User: My target is a YlxR domain-containing protein from Coriobacteriia, possibly just one domain of it, and my binder is a nanobody.

Target sequence: MTTTRTVRQRSCIACGKLAGKAELMRIVRDPSGAVSFDKTGRAPGRGAYVCSEECFAAACKKKKLDRALKATLGSDEYDRIAADVASAAREARQK

Starting nanobody: QVQLVESGGGLVQPGGSLRLSCAASGFEIDEFFMTWVRQAPGKGPEWIATIYLSGKTSYADSTKGRFTISRDNAKNTLYLQMTSLKPEDTALYYCARSAALEKDLSALEYRGPGTQVTVSS

Where do they meet?

Advisor: The site is a helical surface where the target's small A57, A82, A83 and A86 lie among acidic E53, E54, D76 and D79 and basic K61, R80, R90 and R93. All structures and binding effects here are computed, not measured. Numbering runs sequentially along each chain, without an antibody scheme. Each round is compared with the parent, meaning the best design so far.

User: Were the binder to carry F33R+Y52R+L53K, how would it fare against the target?

Advisor: Likely far worse than the parent. The binder's F33, in CDR1, rests against target D79, A82 and A83. In CDR2, Y52 also lies against D79, while L53 touches A82 and makes a backbone hydrogen bond to D79. The variant cannot be placed reliably, so its contacts are unknown. Positive charges might seem suited to an aspartate, but they probably make poor partners for the neighbouring alanines.

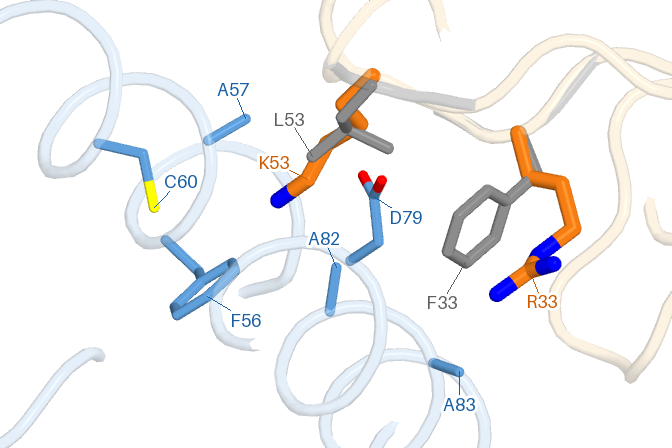
Binder changes F33R+L53K near target D79, A82 and A83, with old side chains gray, new ones orange and target residues blue. Throughout, dashed lines are the polar contacts of just the one model drawn; the text follows the consensus of the predictions, so the two can differ.

User: Would the Y52W+A99K variant bind less well than the parent?

Advisor: Yes, it is predicted to bind far less well. The binder's A99, in CDR3, sits against target A86 and R90. Lysine would bring length and positive charge beside that arginine, while tryptophan enlarges the ring next to target D79. Either could be responsible, and no dependable structure emerges to tell them apart.

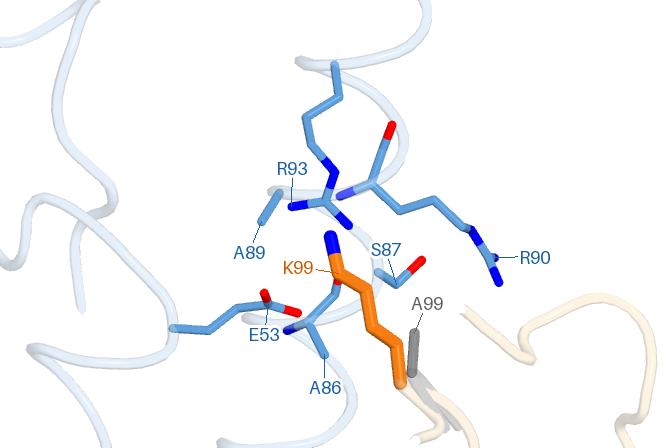
Binder change A99K near target A86, R90 and R93.

User: If F33L+A99Y were made, would you call the result a stronger or weaker binder?

Advisor: Weaker, by prediction. Leucine removes the binder's aromatic ring from target A82 and A83, and tyrosine puts a large ring where only a methyl group faces target A86 and R90. Lost packing and crowding are both plausible, though the new arrangement is uncertain.

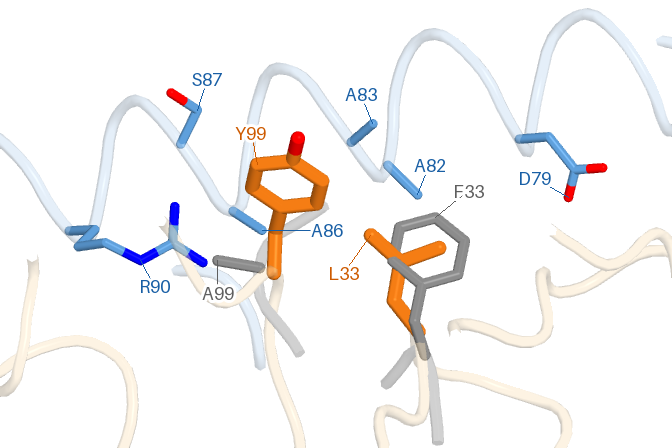
Binder changes F33L+A99Y near target A82, A83, A86 and R90.

User: I'm curious whether Y52R alone leaves the target bound more firmly.

Advisor: No, the expected hold is much less firm. This round isolates the replacement of the binder's tyrosine against target D79. Arginine could in principle form a salt bridge there, but no convincing complex is found. An opposite charge nearby is evidently not enough to make a side chain fit.

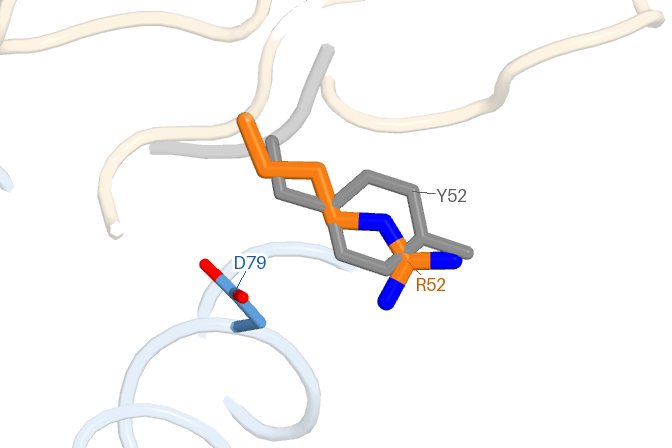
Binder change Y52R beside target D79.

User: How would a binder carrying D30K+F32Y fare relative to the parent?

Advisor: Likely much worse. In CDR1, the binder's D30 forms a salt bridge with target K61, and F32 leans on target E53 and E54. Lysine would turn that attraction into repulsion, which is a reasonable suspect. However, the variant's placement is unresolved, and the added tyrosine hydroxyl may also contribute.

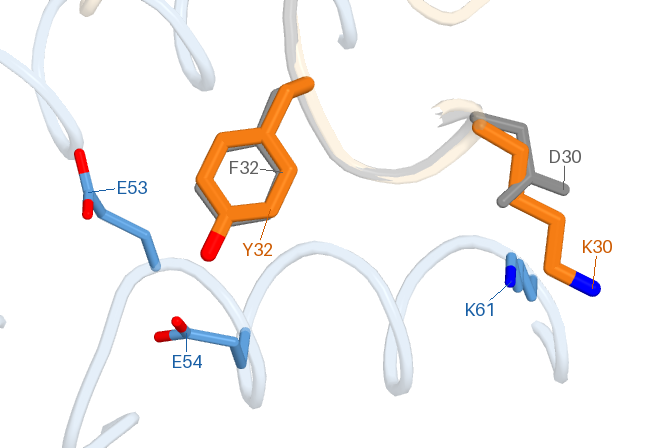
Binder changes D30K+F32Y near target E53, E54 and K61.

User: Would L101R bind less well than the parent?

Advisor: No, it is predicted to bind better, and it becomes the parent. This CDR3 position touches target A83 as either leucine or arginine, so the contacts do not explain the gain. Perhaps arginine's long stem preserves the packing while its charged tip suits the solvent and the nearby target D79.

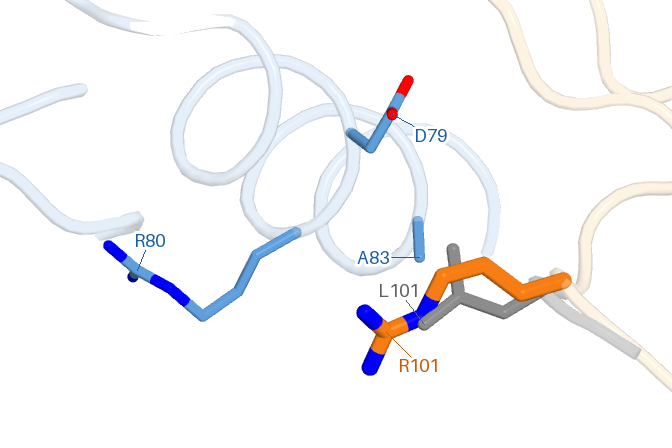
Binder change L101R near target D79, R80 and A83.

User: With Y52A+R101L+K103N, would you call the binder stronger or weaker?

Advisor: Weaker, according to the calculations. Alanine strips away most of the side chain that meets target D79, and R101L undoes the previous gain beside target A83. The binder's K103, in CDR3, has no lasting contact to lose. The first two changes look the likelier causes, but there is no trustworthy structure to confirm that.

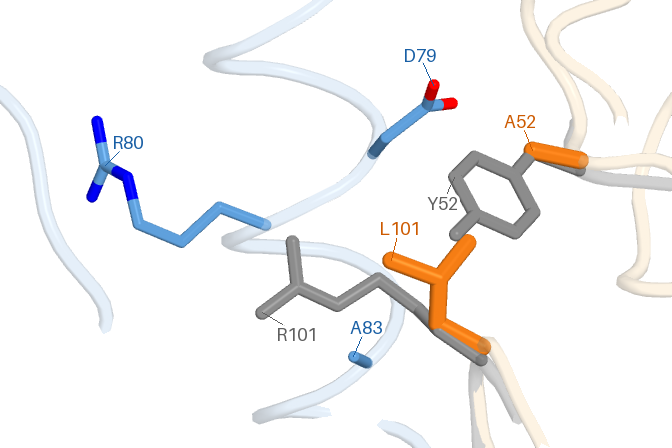
Binder changes Y52A+R101L near target D79, R80 and A83.

User: I wonder whether S54T holds the target more firmly than the parent does.

Advisor: No, less firmly, as modelled. The binder's S54, in CDR2, touches target S75 and hydrogen-bonds to target D79 through both backbone and side chain. Threonine keeps all of this and also presses against D79. Since no contact is lost, the cause is unclear, though the extra methyl group may crowd a closely fitted polar spot.

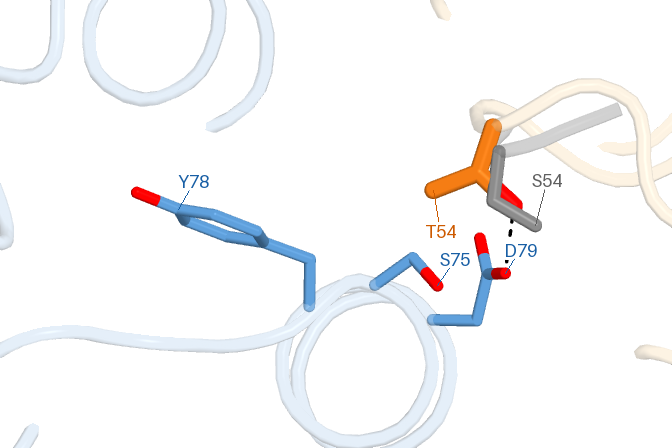
Binder change S54T near target S75, Y78 and D79.

User: Were the binder to carry E31D+F32H, how would it fare?

Advisor: Likely better than the parent, so both CDR1 changes carry forward. The shorter D31 keeps the salt bridge to target K61 and the contact with A57, though it stops packing against K61. H32 still lies against target E53, and it hydrogen-bonds to E54, which phenylalanine only touches. A polar ring plausibly suits these acids better, although neither change is tested alone. The gain comes despite binder R97 now sitting near the similarly charged target R93.

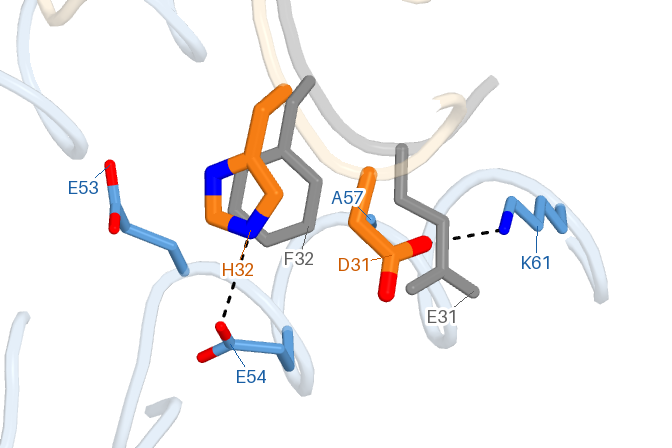
Binder changes E31D+F32H near target E53, E54, A57 and K61.

User: Would the I29V+Y52L+L108I variant bind less well?

Advisor: No, its computed binding is better, making it the new parent. L52 rests on target D79 as tyrosine does, so that contact needs no ring. Binder position 29, in CDR1, has no steady contact either way, and 108, in CDR3, loses a glancing touch with target R90. Elsewhere, binder H32 gains a hydrogen bond to target E53, and binder L53 reaches target F56 and A57. The three changes together may let the loops settle more closely.

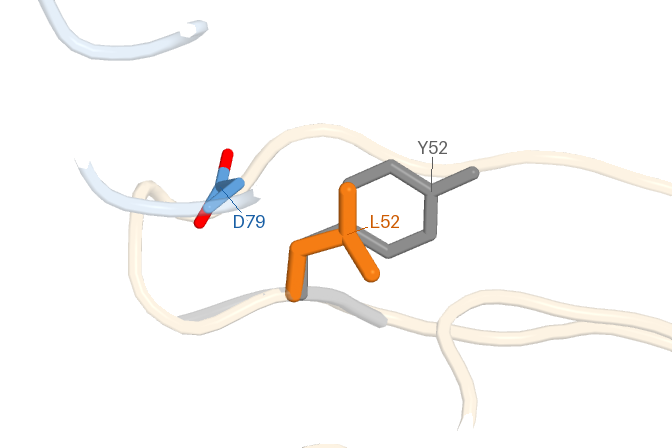
Binder change Y52L beside target D79.

User: If D31L+F33L were made, would the result be stronger or weaker?

Advisor: Far weaker, in the prediction. The binder's L31 touches target E54, A57 and K61 but cannot form aspartate's salt bridge with K61. L33 keeps target A83 and loses A82. Binder H32 gains some packing against target E54, but added surface contact apparently cannot make up for giving up both the charge pair and the ring.

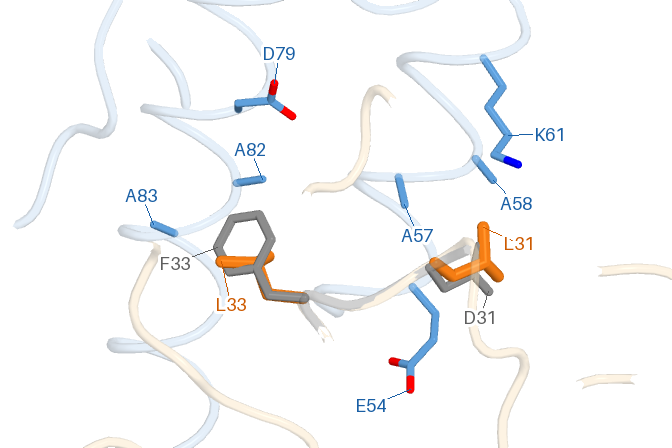
Binder changes D31L+F33L near target E54, A57, K61, A82 and A83.

User: I'm curious whether S54Y+K56H leaves the target bound more firmly.

Advisor: No, the predicted grip is far looser. In the parent's CDR2, S54 hydrogen-bonds to target D79 and K56 forms a salt bridge with target D76. Tyrosine is probably too bulky where even threonine is unfavorable, and the shorter, mostly neutral histidine is a poor substitute for lysine. Both are inferences, since the variant has no well-defined position on the target.

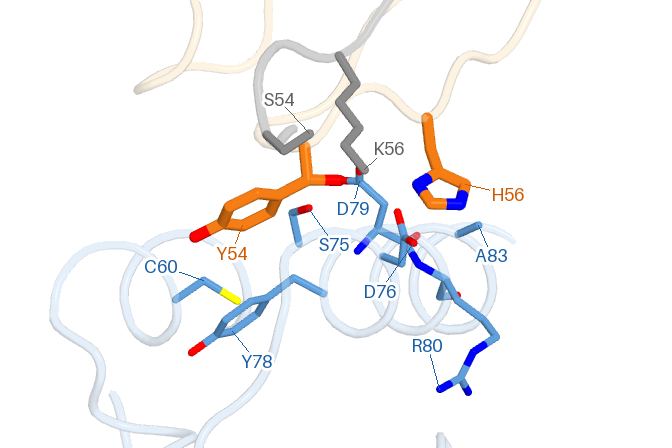
Binder changes S54Y+K56H near target S75, D76 and D79.

User: How would the binder fare with F33N+L53M+E109H?

Advisor: Likely far worse than the parent. Asparagine puts a small polar group where binder F33 covers target A82 and A83. Methionine reshapes the side chain lying against target F56, A57 and A82. In CDR3, histidine removes the acid that pairs with target R93. With the new contacts unresolved, the loss cannot be assigned to one change.

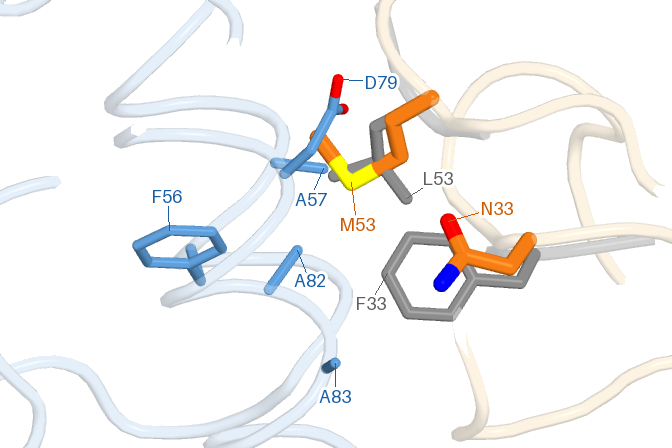
Binder changes F33N+L53M near target F56, A57, A82 and A83.

User: Would E102T+E109D bind less well than the parent?

Advisor: No, it is expected to bind better, and both CDR3 changes are kept. Binder position 102 has no persistent contact before or after. D109 retains the salt bridge with target R93, remains near the like-charged target E53, and no longer leans on target R90. A shorter acid may hold that bridge with less flexibility, but the contacts offer no clear explanation.

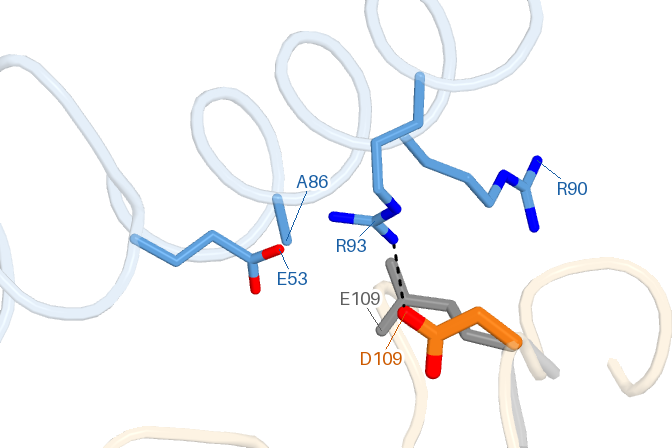
Binder change E109D near target E53, R90 and R93.

User: Would you call D31E+R97K+R101I a stronger or weaker binder?

Advisor: Much weaker, as computed. E31 keeps its links to target A57 and K61 but loses E54. I101 keeps target A83 but lacks the contact with R80 that arginine makes in this parent, and binder F33 slips off target D79. K97, in CDR3, avoids the close approach to target R93, yet any relief seems outweighed. The result fits the earlier preference for arginine over leucine at 101, without isolating it.

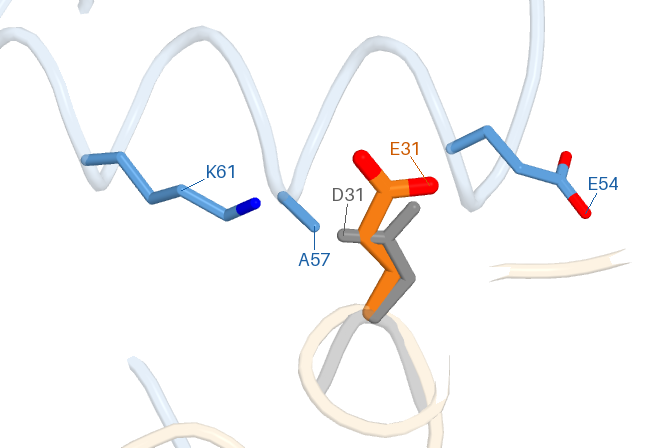
Binder change D31E near target E54, A57 and K61.

User: Does F33H+L52Y leave the target more firmly bound than the parent does?

Advisor: No, far less firmly, by prediction, and with no reliable geometry. L52Y restores the starting tyrosine beside target D79, while histidine puts a smaller, polar ring where phenylalanine meets target D79, A82 and A83. Earlier parents accommodate that tyrosine, so suspicion falls more on F33H, although both may matter.

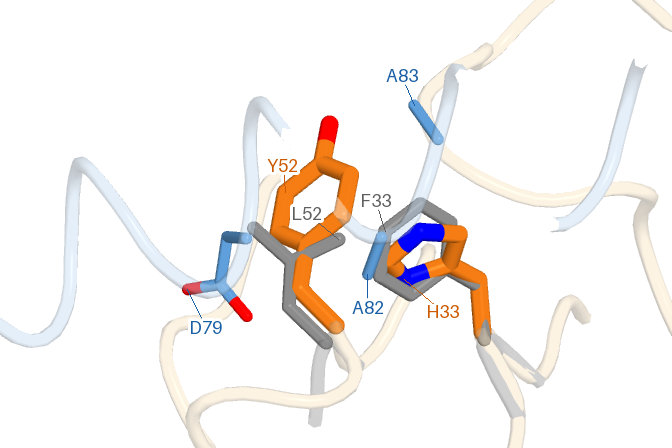
Binder changes F33H+L52Y near target D79, A82 and A83.

User: Were the binder to carry E28N, how would it fare?

Advisor: Likely on par with the parent, which stays in place. This CDR1 position makes no sustained contact with either side chain, which may be why its charge matters little. Elsewhere, binder R101 picks up target D79, binder L53 loses target A82, and binder D109 is no longer close to target E53, with no apparent net effect.

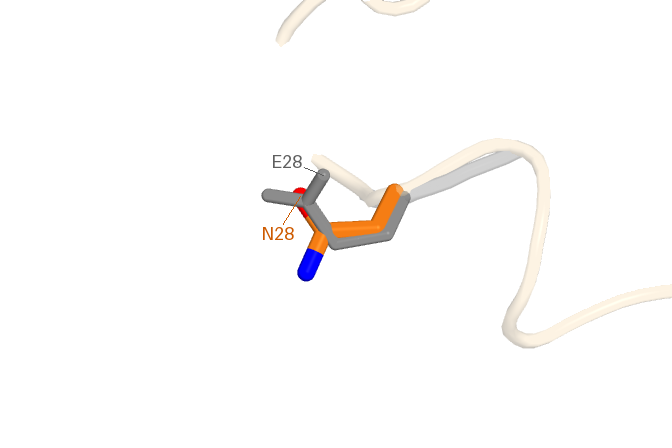
Binder change E28N, with no target residue near enough to be drawn.

User: Which design is best overall?

Advisor: The one carrying I29V+E31D+F32H+Y52L+L101R+E102T+L108I+E109D. It is predicted to bind far better than the starting nanobody, and its interface is modelled with confidence.

Final sequence: QVQLVESGGGLVQPGGSLRLSCAASGFEVDDHFMTWVRQAPGKGPEWIATILLSGKTSYADSTKGRFTISRDNAKNTLYLQMTSLKPEDTALYYCARSAARTKDLSAIDYRGPGTQVTVSS

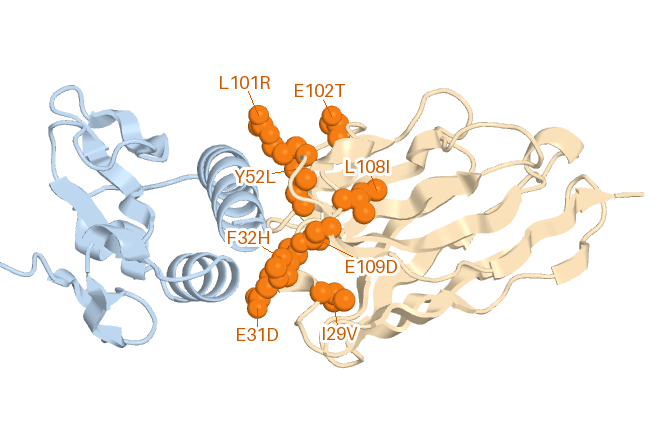
The whole final complex, with the target pale blue, the binder pale orange and side chains that differ from the start as orange spheres.

User: What does this target want from a binder?

Advisor: The predictions favor nonpolar side chains over the target's alanines: binder F33 on A82 and A83, L53 on A57 and A82, and a small A99 on A86. Every variant replacing F33 fares worse, though always alongside other changes.

Around that core, they favor matched charges and hydrogen bonds. Binder D30 and D31 pair with target K61, binder K56 with target D76, and binder D109 with target R93. The binder's H32 hydrogen-bonds to target E53 and E54, and its S106 and A107 make backbone hydrogen bonds to target R90. Beside target D79, the preferred combination is leucine at binder position 52 and serine at 54. At binder position 101, arginine is favored over leucine.

The clearest things to avoid, because each is tested alone, are arginine at 52 and threonine at 54. The combined changes also argue against charged or polar replacements in the core, bulk at 54 or 99, and removing the binder's salt-bridge partners.